Student: The target is a winged helix-turn-helix transcriptional regulator from a Candidatus Woesearchaeota archaeon.

Target sequence: MINIFGKLLDRVSNLRVRVLNKRLRFEFASIRQEFEEHLQAINENTNEIASNYEYTCELESKLDKLSERVEQIQMHLTESGVSITKRDKFDVKRLNRREQEVFLVIYTLEEEKGSVTYSDIAAKLNISEHLASSYVTSLIEKGVPIMKRYVHSKPYLRLDPEFKTLQTKENILQLSLQEFGF

Starting minibinder: GIQENQKKVEEKLQIVADLIDKAKAADGGTAVKILEIIGEIKFQIRVLLFQIRLDQREQARRNQ

Backbone model:
Amino acid sequence: MINIFGKLLDRVSNLRVRVLNKRLRFEFASIRQEFEEHLQAINENTNEIASNYEYTCELESKLDKLSERVEQIQMHLTESGVSITKRDKFDVKRLNRREQEVFLVIYTLEEEKGSVTYSDIAAKLNISEHLASSYVTSLIEKGVPIMKRYVHSKPYLRLDPEFKTLQTKENILQLSLQEFGF
Amino acid sequence: GIQENQKKVEEKLQIVADLIDKAKAADGGTAVKILEIIGEIKFQIRVLLFQIRLDQREQARRNQ
């Protein structure tokens, strides 16, 4: 009698352990599969980022090569007596890397929405508003004609329209992407 | 996104290359006008490349 109950309890206990072990193995395998899928996605993202970086470098190299060809034409025209005179209305000093980035942010955002705040610059470059303000001050001191207009005590930035035209046509700031620290 | 802007840059680079060939074949006055158009397109390319570089920095940061 006791032997029969003891054998039954042993069978039930063995079944419970086997079921638990199968469930645990399944749960660990499922977790492992999810982890491996996340690692695969991270690897694929990393490879895509590297590929996009390399392609951007190729595009930059193509621009440099075309720019050399343009310079050859400009030199030929000058030697042939054709005047390529640009008006030097703005006296602008050379910009460092961060100043060029801030200028390009101001230019881009002004084209998109008409005016630019320090908050806009800070968000775009992932810097503080204080640092953005310091860079704008440096740009103004270097001769970049940034106009400030206050609306409800908040400064809004715009570029002188004539300066924008000259920068677009003649690259008077001599912007270079190699100095962006990519 | 990044790929869309890269495509725009490649298209504009081809336009610049074509305009360079036209400027070589043109008389001096026409060549100057073509060079001005090239300058405008080159600036557009520089802005696009800057936007791509910013987006790449953000993409790399999120993938950490």

All structures and binding changes here are computed predictions, not laboratory measurements.

Does the first design, G39N with Q56F, improve on the starting binder?

Tutor: Yes, predicted binding improves. On the binder's second helix, Asn39 adds a hydrogen bond to the backbone of target Lys169. Binder Phe56 trades glutamine's hydrogen bonds for packing against target Asn52, Tyr53 and Thr56. Either mutation could be responsible, and both enter the running best.

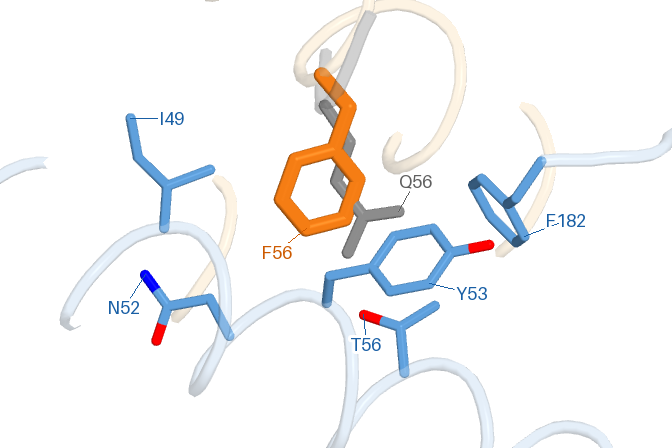
Q56F beside target Asn52, Tyr53 and Thr56, with the old side chain gray, the new orange and target residues blue. Dashes in these pictures mark polar contacts in a single prediction; the discussion ignores those that don't recur across predictions.

Student: Does R53F bind more tightly or more loosely than the running best?

Tutor: More loosely, by prediction. Binder Arg53 forms a salt bridge with target Glu101 and a hydrogen bond to the backbone of target Phe180. Phenylalanine can make neither, and its new packing apparently does not compensate.

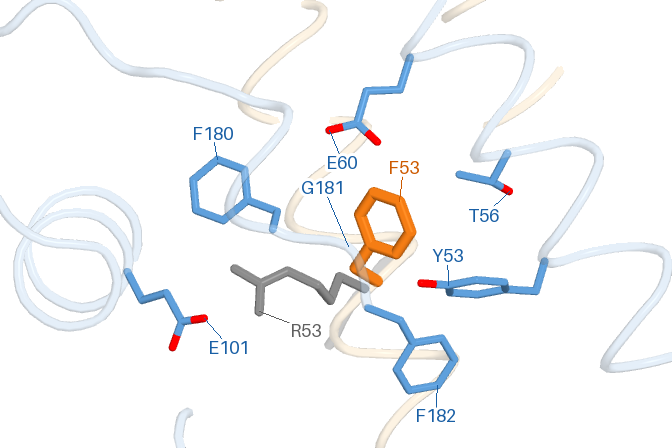
R53F among target Tyr53, Glu60, Glu101 and Phe180.

Student: Would R53Y raise or lower binding?

Tutor: Lower it, the prediction says. Tyrosine keeps the hydrogen bond and the packing against target Phe180 and Phe182, but loses the salt bridge. That suggests the charge matters, and arginine stays.

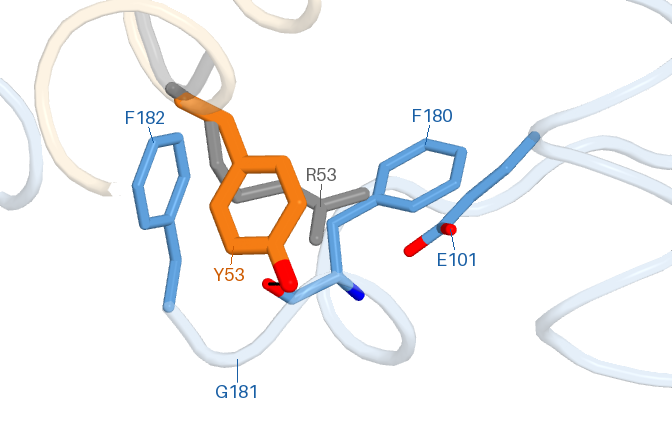
R53Y near target Glu101, Phe180 and Phe182.

Student: Does Q51D improve binding?

Tutor: No, computed binding is on a par. Glutamine only grazes target Lys124, and aspartate only grazes target Thr108, so little seems at stake. Glutamine remains.

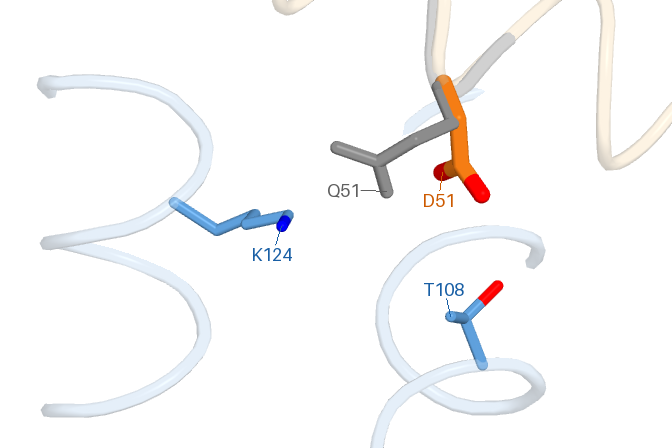
Q51D with target Thr108 and Lys124.

Student: Is the K42L design tighter or looser?

Tutor: Tighter, as modelled, so it becomes the running best. Binder Lys42 lies against target Leu63 and hydrogen-bonds to target Ser67, whereas leucine rests on target Val70. This largely hydrophobic helix face probably suits a compact nonpolar side chain better than a charged one.

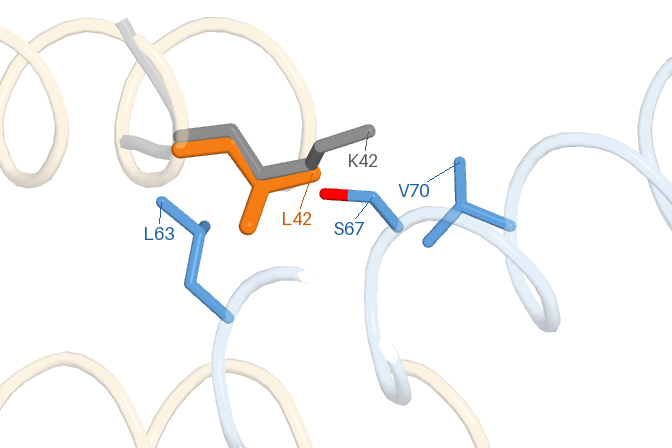
K42L facing target Leu63, Ser67 and Val70.

Student: What would R57K with N63W do to binding?

Tutor: The pair is expected to lower it. Binder Lys57 loses arginine's salt bridge to target Glu101. Binder Asn63 only brushes target Ile49, and tryptophan finds no lasting contact, so the lost bridge is the likelier cause.

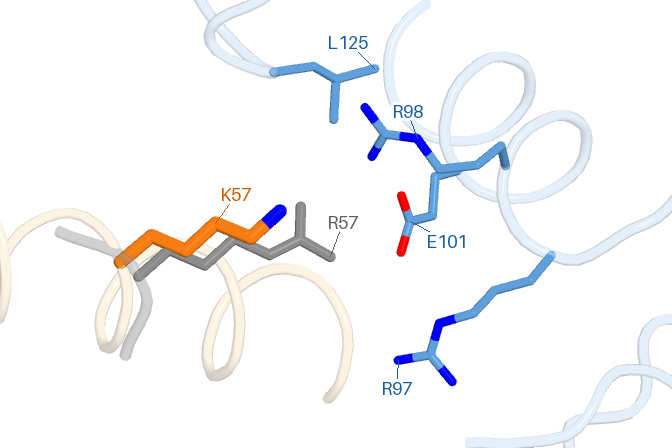
R57K near target Arg97, Arg98 and Glu101.

Student: Do N39S and F56Q improve on the running best?

Tutor: No, predicted binding declines. Binder Ser39 hydrogen-bonds to the target backbone at Thr168, Lys169 and Glu170, while binder Gln56 recovers its original hydrogen bonds but gives up the ring's packing. That packing may be worth more than the added bonds, though the two mutations are not separated.

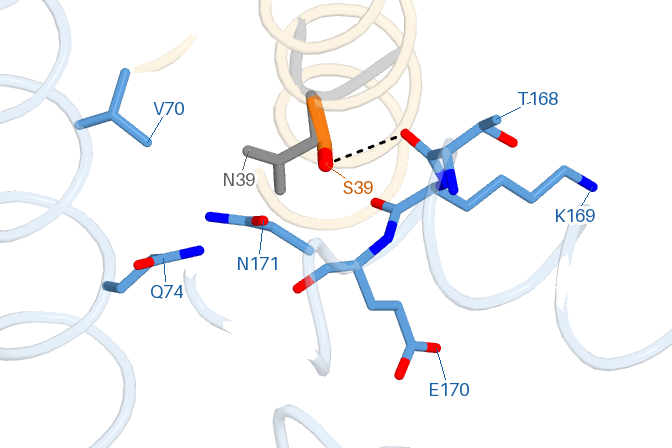
N39S beside target Thr168, Lys169 and Glu170.

Student: Does K24E tighten or loosen binding?

Tutor: Neither; it is predicted to bind about as well. On the binder's first helix, glutamate turns a like-charge encounter with target Arg69 into a salt bridge and still touches target Ile73. The attractive pairing brings no evident gain, and lysine stays.

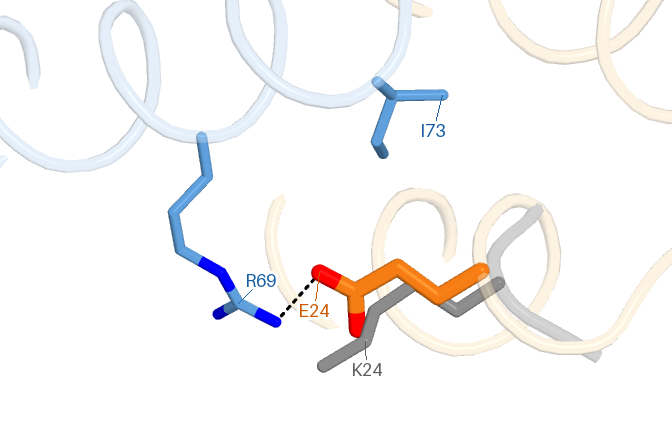
K24E with target Arg69 and Ile73.

Student: Would R57K alone raise or lower binding?

Tutor: Lower it, according to the model. The salt bridge to target Glu101 disappears again, and lysine sits near the positive target Arg98. Arginine's longer reach and forked tip probably allow a pairing that charge alone cannot secure.

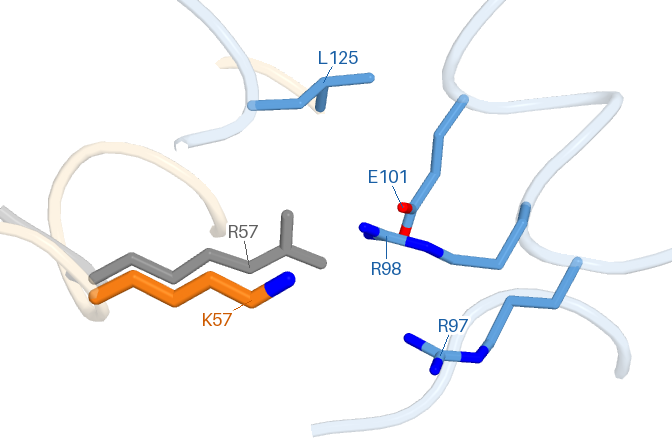
R57K alongside target Arg97, Arg98 and Glu101.

Student: Is K33E an improvement?

Tutor: No, modelled binding is about level. Neither side chain makes lasting contact with the target, which may be why reversing the charge matters so little. The mutation is not kept.

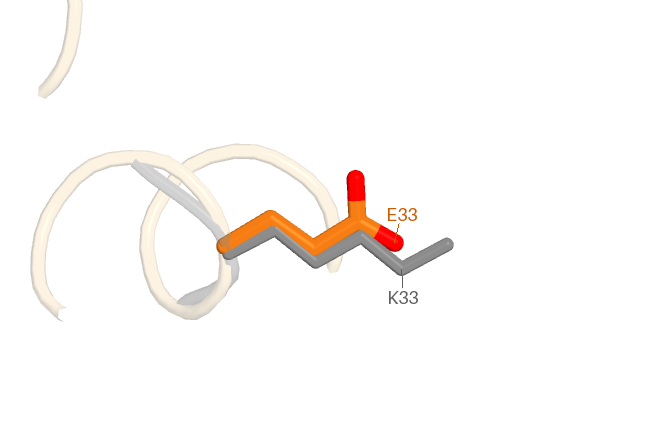
K33E, with no target residue close enough to draw.

Student: Does E36V with F43Y bind more tightly or more loosely?

Tutor: More loosely, in the prediction. Binder Val36 gains packing on target Ile84 and Lys169, where glutamate made little contact. However, binder Tyr43 loses phenylalanine's contacts with target Phe103, Leu104 and Leu175. Its hydroxyl may fit that nonpolar patch poorly, although valine could share the blame.

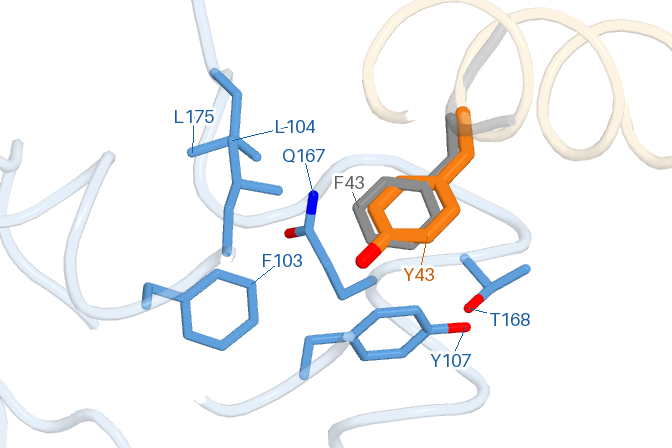
F43Y among target Phe103, Leu104, Tyr107 and Leu175.

Student: Which way would F43Y with R53W move binding?

Tutor: Down, by prediction. Binder Tyr43 again loses those nonpolar contacts. In the running best, binder Arg53 now forms its salt bridge with target Glu60, and tryptophan replaces this with packing and a hydrogen bond. Both losses plausibly contribute.

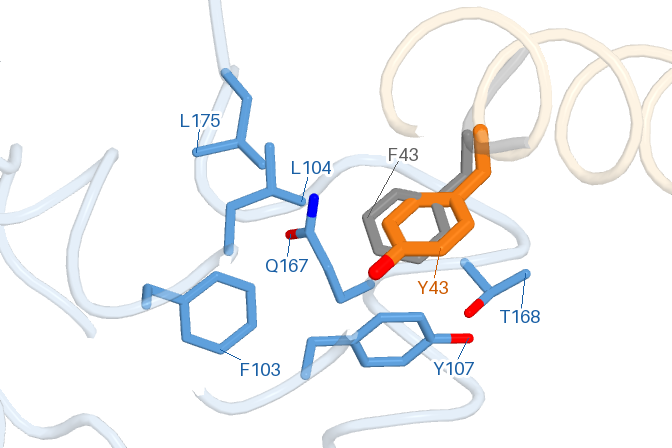
F43Y with target Phe103, Tyr107, Gln167 and Thr168.

Student: Does N39Q with Q59F improve binding?

Tutor: No, computed binding is comparable. Binder Gln39 exchanges the backbone hydrogen bond at target Lys169 for one to target Gln74, while binder position 59 touches target Ile49 either way. These look like even trades, and neither is adopted.

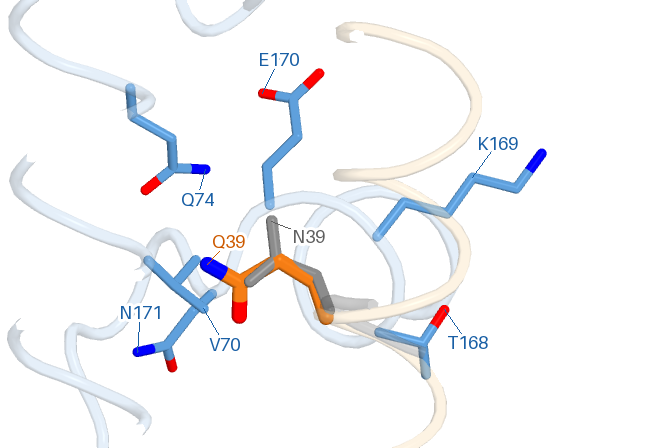
N39Q near target Gln74, Lys169 and Glu170.

Student: Is L42F with L54Q tighter or looser?

Tutor: Far looser, as modelled. Binder Phe42 touches target Leu63, Leu66 and Ser67 as well as Val70, while binder Gln54 largely loses leucine's packing on target Lys124. The ring may crowd the interface, or the lost packing may be costly; the contacts do not settle it.

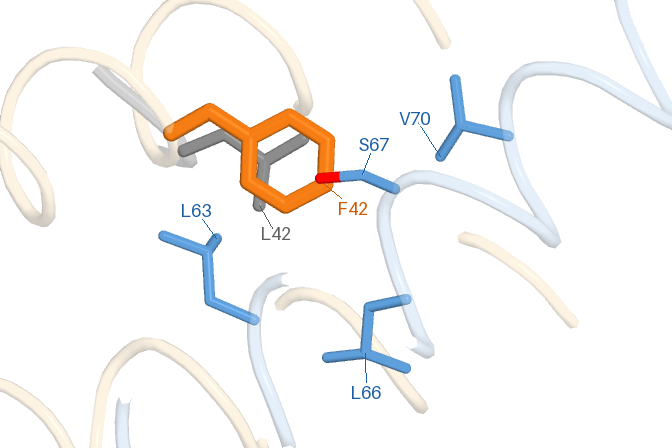
L42F facing target Leu63, Leu66, Ser67 and Val70.

Student: Would L13M with R57K raise or lower binding?

Tutor: It is expected to lower it. Methionine keeps leucine's contacts with target Leu59, Lys62, Leu63 and Leu66. Binder Lys57 again lacks the bridge to target Glu101, and since R57K is unfavorable alone, it could account for the decline.

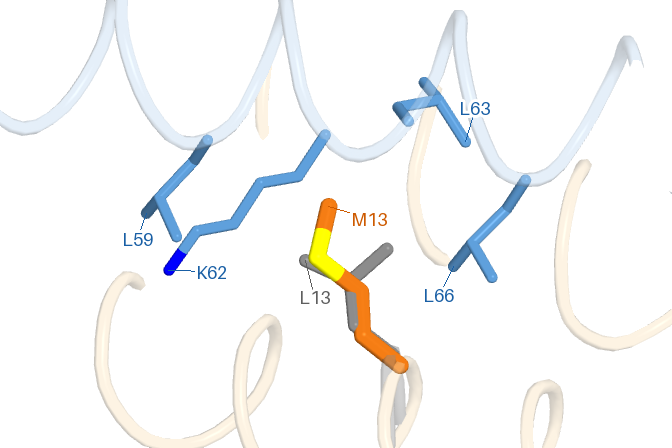
L13M against target Leu59, Lys62, Leu63 and Leu66.

Student: Do G29D and V47I improve on the running best?

Tutor: Yes, predicted binding improves, and both are kept. Binder Val47 touches target Thr108, and the larger isoleucine also reaches target Tyr107. Binder Gly29 skims target Val82, while aspartate has no stable partner. The extra packing is the more visible explanation, but neither mutation is tested alone.

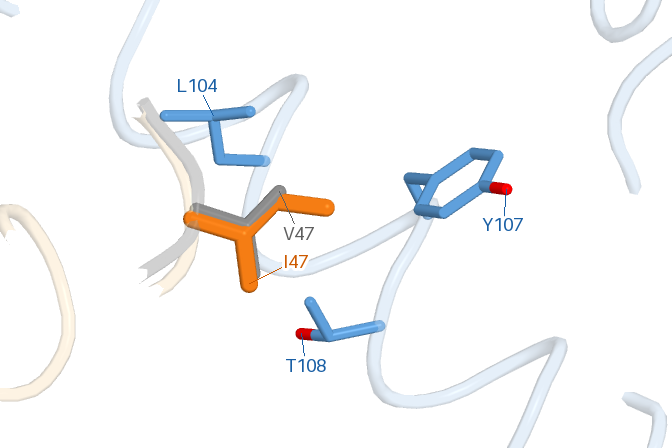
V47I beside target Leu104, Tyr107 and Thr108.

Student: Does I20S with L42G bind more tightly or more loosely?

Tutor: Much more loosely, the model predicts. Binder Ser20 hydrogen-bonds to target Arg69 but gives up isoleucine's packing on target Leu66, Arg69 and Val70. Binder Gly42 loses leucine's contacts with target Leu63 and Val70. Together they probably leave this hydrophobic stretch poorly covered, and glycine may also destabilize the binder's helix.

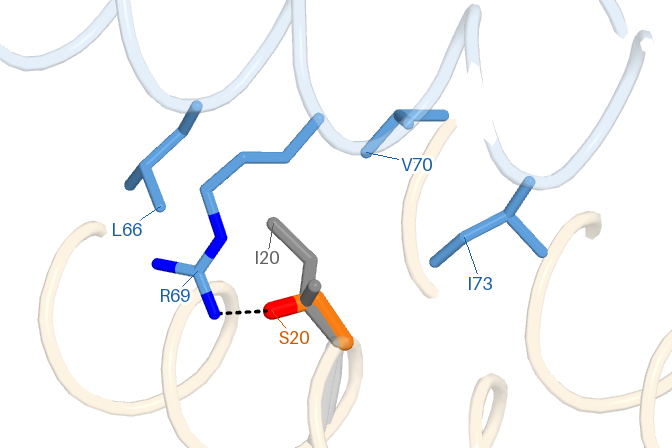
I20S near target Leu66, Arg69 and Val70.

Student: Which design is best overall?

Tutor: The one carrying G29D, G39N, K42L, V47I and Q56F. It is predicted to bind far better than the start, with a confidently modelled interface.

Its sequence: GIQENQKKVEEKLQIVADLIDKAKAADGDTAVKILEIINEILFQIRILLFQIRLDFREQARRNQ

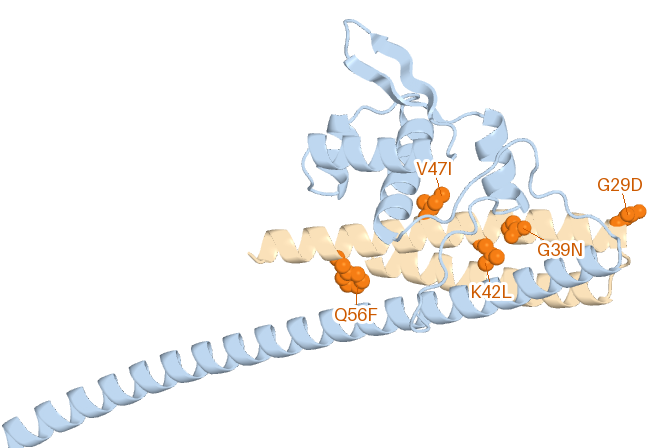
The final complex, with the target pale blue, the binder pale orange and mutated side chains as orange spheres.

Student: What does this target want from a binder?

Tutor: The predictions favor nonpolar side chains along the target helix from Leu59 to Val70, supplied by binder Leu13, Ile20 and Leu42. They also favor arginine at binder positions 53 and 57, paired with target Glu60 and Glu101. Paired mutations give less direct support for binder Phe43 and Ile47 around target Tyr107, binder Phe56 against target Tyr53, and a hydrogen-bonding residue at binder position 39.

On the binder, they argue against aromatics at 53 and lysine at 57 and, less certainly, tyrosine at 43. The largest predicted losses come from L42F with L54Q and from I20S with L42G, so medium-sized aliphatic side chains look safest at 20, 42 and 54.